# Refining an antibody Fv against the Adar DRBM domain

The target is the DRBM domain of the double-stranded RNA-specific editase Adar from Drosophila melanogaster.

Target sequence: QPKNTVAMLNELRHGLIYKLESQTGPVHAPLFTISVEVDGQKYLGQGRSKKVARIEAAATALRSFIQ

Starting Fv, numbered sequentially along each chain: VH: EVQLVESGGGLVQPGGSLRLSCAASGFTFSKYYMNWVRQAPGKGLEWVGEIESELDGSTTHYAESVKGRFTISRDDSKNSLYLQMNSLKTEDTAVYYCARELDYFVDPSVEGFGLDPWGQGTTVTVSS VL: DIVMTQTPLSLSVTPGQPASISCKSSQSLRFDPGNYLLNWVLQKPGQSPQRLIYEGSNRVSGVPDRFSGSGSGTDFTLKISRVEAEDVGVYYCMQNKHHPTFGQGTKLEIK

Predicted starting complex, target first:
């Protein structure tokens, strides 16, 4: 079973802070945008829950280590 | 050492009210989402509601079956979670559990997302 | 809400024999390639629920290796390779991609 994206990012950098940037969309179907700052760079993720948005922000940040 | 202990259950008549408490220890309570889950006699587990962490604004969410009648609150200075139940119905009869929501973003050493631990439960009986 | 459907709802197993429980979700539980927001939970008689499996296939520390989880997307399986008397209870699959929802439960008994 491959290690998940959030766990991989945590191994590369400790103490990451996730910040809610916006909540948009209809009241019953909100879209959350969350950022994480890694090495001075901000990475964004979106999702219909704060959990999913944070997971996506971590995935975006992790991809930057590959590139 | 992480523990949750529910209290406040009892026998109540339909239309009555009851307040449940959940005392938390062994972790930084204010950083975690907390959930109430119930189990009617001989039935499965049913999510009742959640309260978000202090950082996320302590926002509450409820199952449709309890919305408008139940209120979840927390007191982070006392490491305590509460469930205020109003306008109780016989179908609210259940064992009520509190559960901590695991979150990698709060503690990267936890074993996945999920609900852990669960308390021992407190029994609510709504009967005339 | 994500609906979780378990089969069978009841199992009666001779000690030492395998058991298998299926769980299907109404939506994909994937959050990563190969990783799912799916837990298996056991409630032993008279006890509160306890976690067994997280992310579809990972055992919680202290859970015997006779328990294994597999599956992907919307279809998940819990297997017990050799059932022991201490394994009796009700097994639930649970997702928390959104607010938690549970399968109906599968009652495991020894015959």
């Amino acid at each position: 079973q491959p290690k998940n994206t959030v766990a991989m990012l945590n191994e590369l950098r400790h103490g990451l802070i996730y910040k809610l940037e916006s909540q948009t969309g209809p009241v019953h179907a909100p879209l959350f945008t969350i950022s994480v700052e890694v090495d001075g760079q901000k990475y964004l993720g979106q999702g219909r829950s704060k959990k999913v948005a944070r997971i996506e922000a971590a995935a975006t940040a992790l991809r930057s280590f590959i590139q | 050492e992480v523990q949750l202990v529910e209290s406040g259950g009892g026998l109540v008549q339909p239309g009555g009210s009851l307040r449940l408490s959940c005392a938390a220890s062994g972790f930084t309570f204010s950083k975690y989402y907390m959930n109430w889950v119930r189990q009617a006699p001989g039935k499965g587990l049913e999510w009742v509601g959640e309260i978000e962490s202090e950082l996320d604004g302590s926002t509450t969410h409820y199952a449709e079956s309890v919305k408008g009648r139940f209120t979840i609150s927390r007191d982070d200075s006392k490491n305590s979670l509460y469930l205020q139940m109003n306008s109780l119905k016989t179908e609210d009869t259940a064992v009520y559990y509190c559960a901590r929501e695991l979150d990698y973003f709060v503690d990267p050493s936890v074993e996945g997302f999920g609900l852990d631990p669960w308390g021992q439960g407190t029994t609510v009986t709504v009967s005339s | 809400d994500i609906v979780m459907t378990q089969t069978p709802l009841s199992l009666s197993v001779t000690p030492g024999q395998p058991a298998s429980i299926s769980c299907k979700s109404s939506q994909s539980l994937r959050f990563d390639p190969g990783n799912y927001l799916l837990n298996w939970v056991l409630q032993k008689p008279g006890q509160s629920p306890q976690r067994l499996i997280y992310e579809g296939s990972n055992r919680v520390s202290g859970v015997p290796d006779r328990f294994s989880g597999s599956g992907s997307g919307t279809d998940f399986t819990l297997k017990i390779s050799r059932v022991e008397a201490e394994d009796v209870g009700v097994y639930y699959c649970m997702q928390n991609k959104h607010h938690p929802t549970f399968g109906q439960g599968t009652k495991l008994e020894i015959k």

All structures and binding outcomes here are computed predictions, not laboratory measurements.

## Candidate 1: light D32H and E55T

What happens when light CDR-L1 and CDR-L2 each give up an acidic residue?

Prediction: The candidate is a poorer predicted binder. Light Asp32 hydrogen-bonds to the side chain and backbone of target Thr5; histidine loses both bonds and rests against target Thr5, Leu62 and Arg63. Light Thr55 loses glutamate's hydrogen bond to target Asn4, and the pose shifts. Either replacement could be responsible.

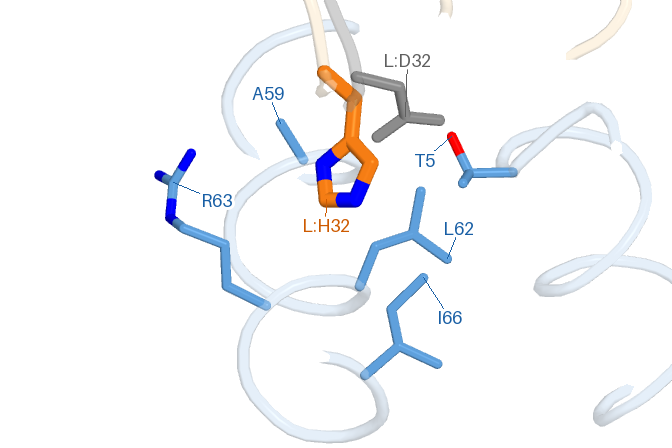
Light D32H near target Thr5, Leu62 and Arg63, with the old binder laid onto the new pose (old side chain gray, new orange, target blue). These views use one predicted model apiece and draw its polar contacts as dashes; the text goes by what most predictions agree on, which may be fewer bonds.

## Candidate 2: heavy F105W and light N96W

How does a tryptophan in each of CDR-H3 and CDR-L3 fare?

Prediction: This is a far poorer predicted binder. In the running best, heavy Phe105 nestles against target Val6, Tyr18, Arg54 and Ile55, while light Asn96 makes a backbone hydrogen bond to target Lys51. The candidate cannot be placed reliably, so crowding at either site is only a guess.

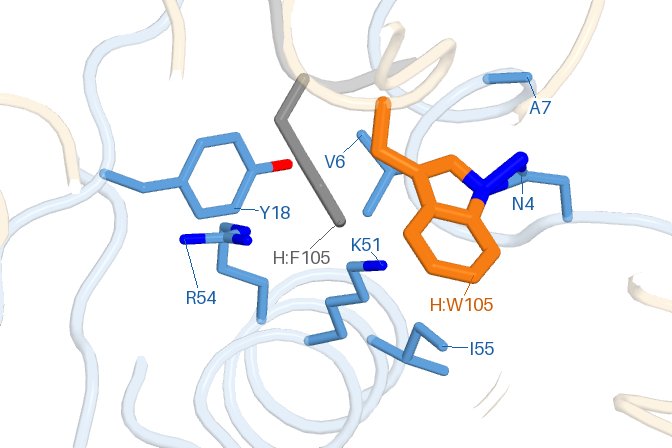
Heavy F105W with target Val6, Tyr18, Arg54 and Ile55.

## Candidate 3: heavy Y33D

What does an aspartate in CDR-H1 do?

Prediction: It makes a poorer predicted binder. Heavy Tyr33 only grazes target Lys50 and Arg54, and the shorter aspartate holds neither, despite its complementary charge. Heavy Asp103 gains a salt bridge to target Arg54, but heavy Tyr104 lets go of target Asn4, and heavy Pro108 of target Asn10. The ring may help position CDR-H3.

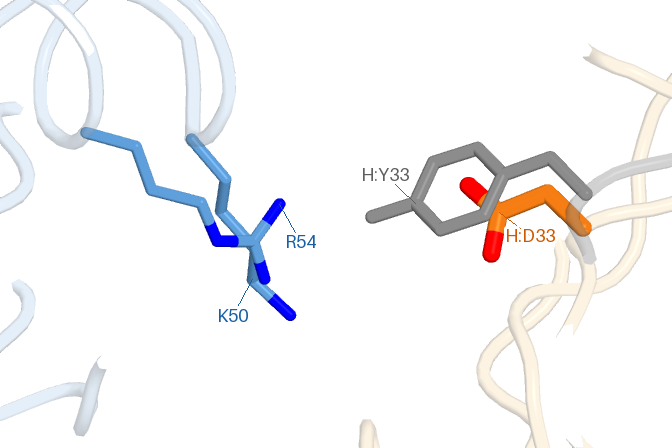
Heavy Y33D beside target Lys50 and Arg54.

## Candidate 4: heavy Y33D and light F31Y

What if that aspartate comes with a tyrosine in CDR-L1?

Prediction: The pair gives a far poorer predicted binder, with no dependable pose. Light Phe31 ordinarily lies against target Asn4 and Ile55. The drop exceeds that of heavy Y33D alone, suggesting that the added hydroxyl contributes, at least in this combination.

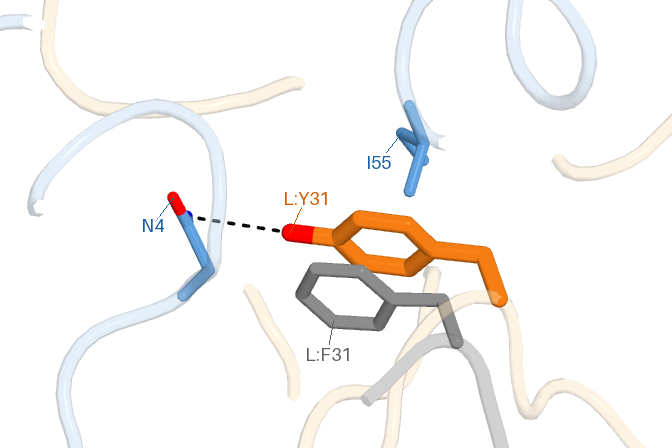
Light F31Y with target Asn4 and Ile55.

## Candidate 5: heavy D56E

Does lengthening an acidic side chain in CDR-H2 matter?

Prediction: Yes, the result is a poorer predicted binder. Heavy Asp56 makes a backbone hydrogen bond to target Lys50 and a salt bridge with target Arg54. Glutamate forms salt bridges with both but loses the hydrogen bond. The shorter residue's fit may count for more than extra charge pairing.

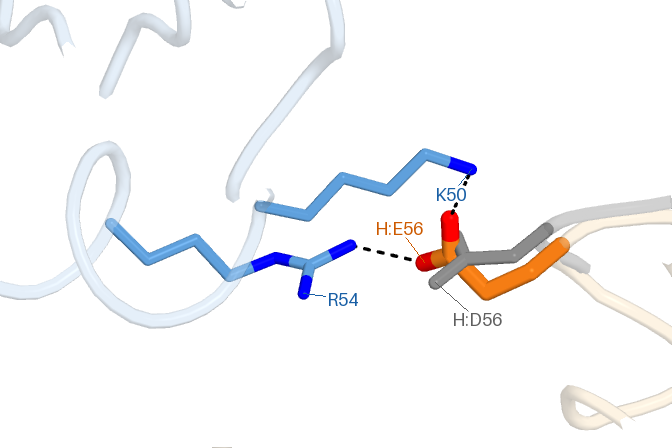
Heavy D56E with target Lys50 and Arg54.

## Candidate 6: heavy D56W and light F31V

What follows from a larger residue in CDR-H2 and a smaller one in CDR-L1?

Prediction: A far poorer predicted binder results, and its placement is uncertain. Tryptophan cannot reproduce heavy Asp56's salt bridge to target Arg54, and valine offers less surface than light Phe31 to target Asn4 and Ile55. Their effects cannot be separated.

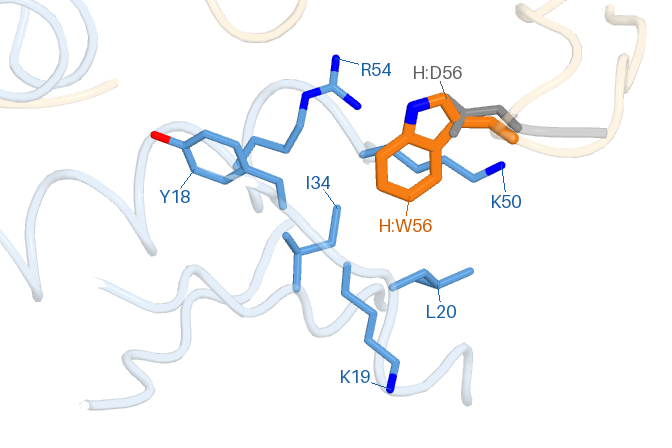
Heavy D56W near target Tyr18, Leu20, Lys50 and Arg54.

## Candidate 7: light N96D

What does turning an amide in CDR-L3 into an acid change?

Prediction: Predicted binding is about the same, and the starting design remains the running best. Light Asp96 keeps the backbone hydrogen bond to target Lys51 and adds a salt bridge with it. The cost of stripping water from the charges may offset their attraction.

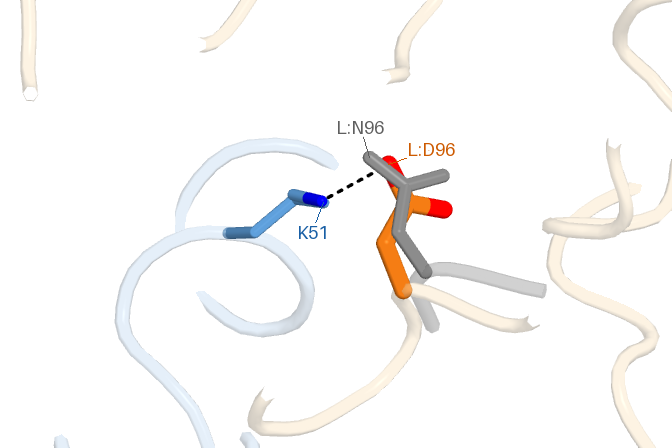
Light N96D beside target Lys51.

## Candidate 8: light K97Q

How does a neutral glutamine compare with lysine in CDR-L3?

Prediction: The candidate is a slightly better predicted binder and becomes the running best. Light Lys97 leans on target Val52, whereas glutamine makes a backbone hydrogen bond to target Ser49. Removing a positive charge near target Lys50 and Lys51 may also ease repulsion.

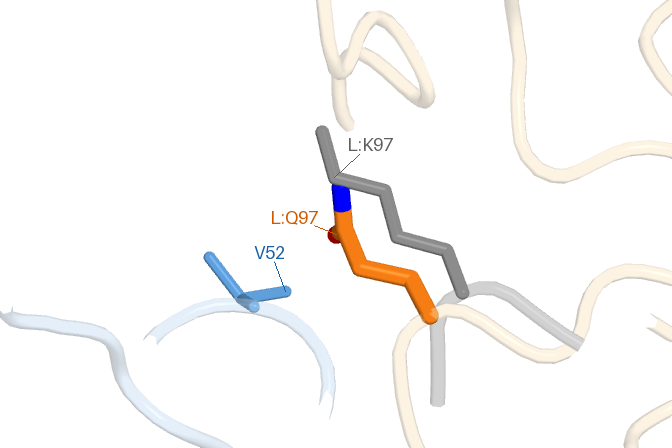
Light K97Q beside target Val52.

## Candidate 9: heavy F113Y

What is the effect of adding a hydroxyl to this CDR-H3 ring?

Prediction: It yields a poorer predicted binder. Either ring touches target Lys51 and Ile55, but with tyrosine here, heavy Phe105 loses target Val6, Arg54 and Ile55 and meets target Leu16 instead. The harm therefore seems indirect, arising from another ring's disturbed packing.

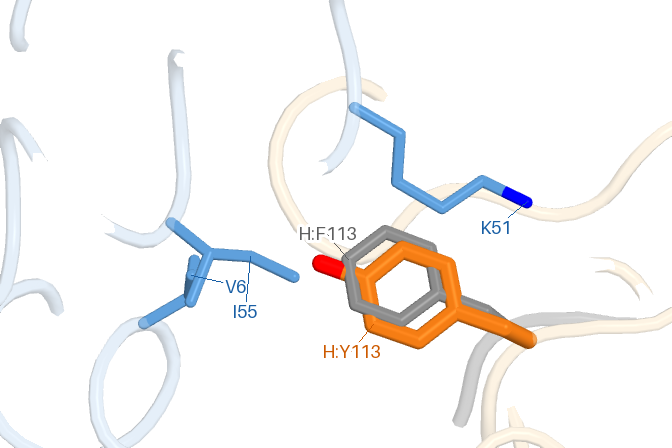
Heavy F113Y with target Val6, Lys51 and Ile55.

## Candidate 10: heavy Y33D

How does the CDR-H1 aspartate fare with light Gln97 in place?

Prediction: Again it is a poorer predicted binder. Tyrosine's faint contact with target Lys50 and Arg54 disappears, while light His98 gains contact with target Ser49. The earlier CDR-H3 losses do not recur, so the contacts leave the preference for tyrosine largely unexplained.

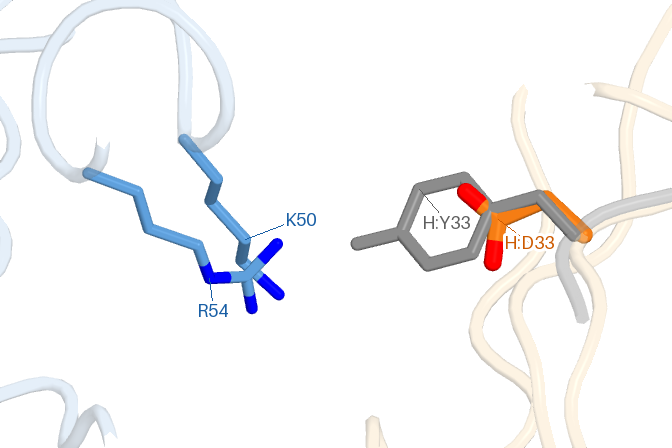
Heavy Y33D with target Lys50 and Arg54.

## Candidate 11: light P33I and L37F

What do two larger hydrophobic residues do in CDR-L1?

Prediction: Together they make a slightly better predicted binder, the new running best. Light Ile33 brushes target Pro2, where proline has no stable contact, and light Phe37 meets target Ile55, whereas leucine meets target Lys51. Light Phe31 gains target Val6 and heavy Asp56 engages target Lys50, though light Gln97 loses its bond to target Ser49. Fuller hydrophobic packing may explain the gain, but neither replacement is tested alone.

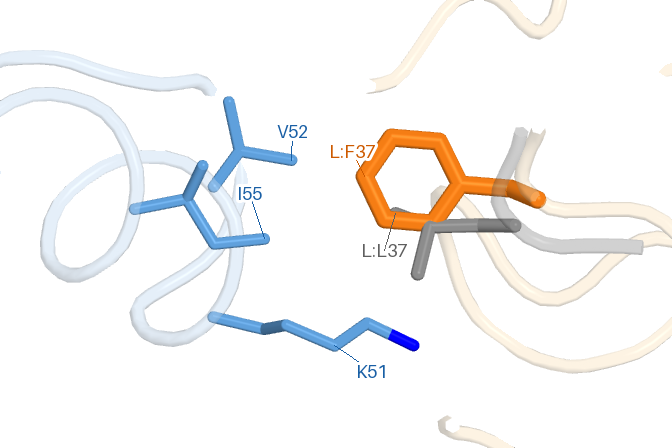
Light L37F with target Lys51, Val52 and Ile55.

## Candidate 12: light F31Y

What does the CDR-L1 tyrosine do as a single replacement?

Prediction: It produces a far poorer predicted binder. Light Phe31 touches target Asn4, Val6 and Ile55; tyrosine retains only Ile55. Heavy Asp56 also loses target Lys50, and heavy Pro108 loses target Asn10. The hydroxyl probably fits badly in this largely nonpolar spot, consistent with candidate 4.

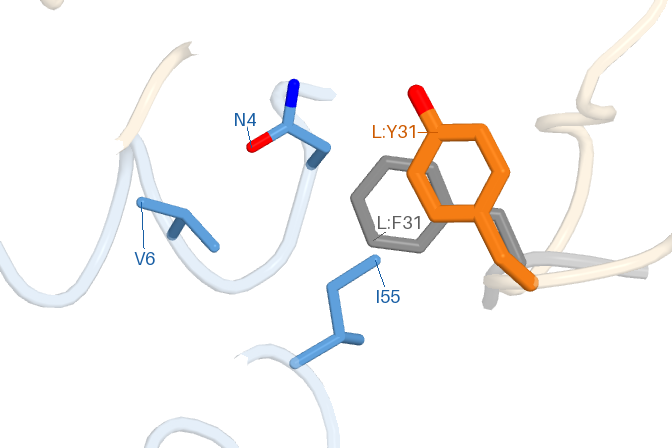
Light F31Y with target Asn4, Val6 and Ile55.

## Candidate 13: heavy D103S

What happens when serine replaces an aspartate in CDR-H3?

Prediction: This is a better predicted binder, and it takes over as the running best. Neither residue touches the target consistently, and the only gain is light Asp32 settling against target Thr5. The contacts explain little; a change in the loop's preferred shape is one possibility.

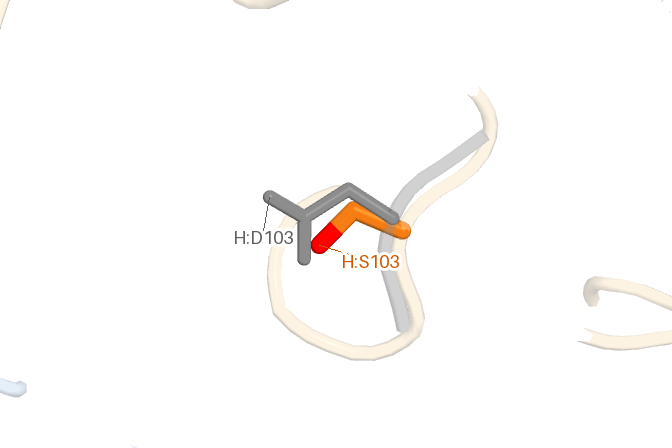
Heavy D103S, with no target residue close enough to draw.

## Candidate 14: heavy D56Q

How does a neutral amide compare with the CDR-H2 aspartate?

Prediction: Glutamine gives a far poorer predicted binder, without a trustworthy pose. In the running best, heavy Asp56 lies against target Lys50, makes a backbone hydrogen bond to it and pairs with target Arg54. Alongside glutamate's milder loss, this suggests that both charge and length matter.

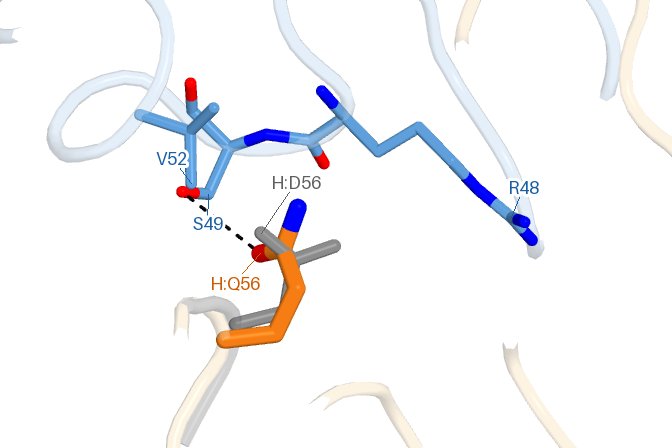
Heavy D56Q near target Arg48, Ser49 and Val52, with the old binder laid onto the new pose.

## Candidate 15: heavy F105A

What comes of trimming a CDR-H3 phenylalanine to alanine?

Prediction: The candidate is a far poorer predicted binder, and no convincing complex emerges. A methyl group is unlikely to span target Val6, Tyr18, Arg54 and Ile55 as heavy Phe105 does, which points to that ring as an anchor.

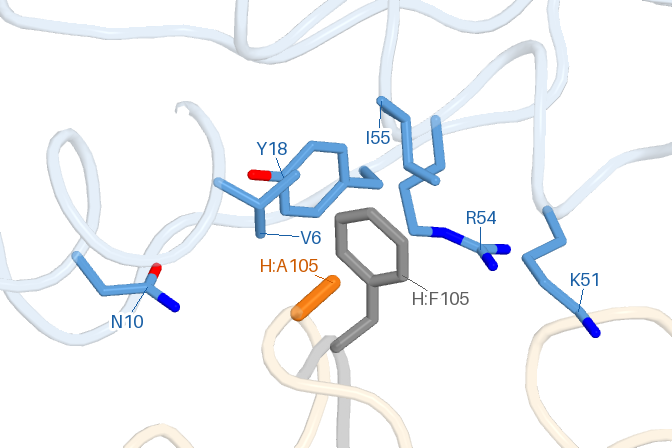
Heavy F105A with target Val6, Tyr18, Arg54 and Ile55.

## Candidate 16: light F31Q

How does a flexible, polar side chain fare in place of this CDR-L1 ring?

Prediction: It makes a poorer predicted binder. Light Gln31 only skims target Asn4 and Ile55 and misses target Val6, all of which phenylalanine covers. Heavy Glu101 gains a salt bridge to target Lys51, apparently too little to repay the lost packing.

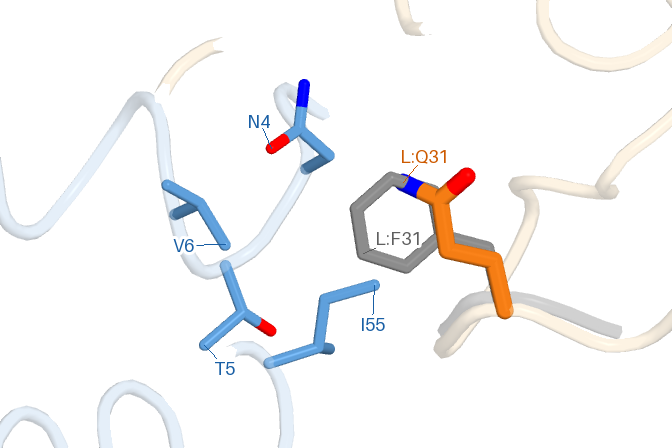
Light F31Q with target Asn4, Thr5, Val6 and Ile55.

## The final design and what the target wants

The overall best is candidate 13, carrying light K97Q, P33I and L37F with heavy D103S. It is a far better predicted binder than the start, with a confidently modelled interface.

Final sequence: VH: EVQLVESGGGLVQPGGSLRLSCAASGFTFSKYYMNWVRQAPGKGLEWVGEIESELDGSTTHYAESVKGRFTISRDDSKNSLYLQMNSLKTEDTAVYYCARELSYFVDPSVEGFGLDPWGQGTTVTVSS VL: DIVMTQTPLSLSVTPGQPASISCKSSQSLRFDIGNYFLNWVLQKPGQSPQRLIYEGSNRVSGVPDRFSGSGSGTDFTLKISRVEAEDVGVYYCMQNQHHPTFGQGTKLEIK

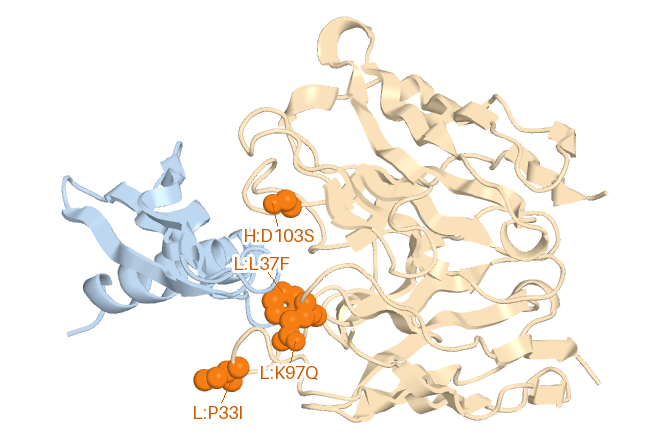
The final complex, with the target pale blue, the binder pale orange and side chains that differ from the start as orange spheres.

The predictions favor phenylalanines gathered around target Ile55: heavy Phe105 and light Phe31, which also cover target Val6, together with heavy Phe113 and light Phe37, the last tested only alongside light Ile33.

Around these rings, they favor well-placed polar groups. Heavy Asp56 supplies a short acidic side chain for target Arg54, heavy Glu52 pairs with target Lys50, and light Asn96 makes a backbone hydrogen bond to target Lys51. Light Asp32 hydrogen-bonds to target Thr5, and light Glu55 and heavy Tyr104 to target Asn4. At the margins, neutral serine at heavy 103 and glutamine at light 97 are preferred to the original charges.

The predictions argue against adding a hydroxyl to light Phe31 or heavy Phe113, removing the ring of light Phe31 or heavy Phe105, lengthening or neutralizing heavy Asp56, and putting aspartate at heavy 33. Although this target surface is rich in positive charge, an extra salt bridge does not by itself make a better predicted binder.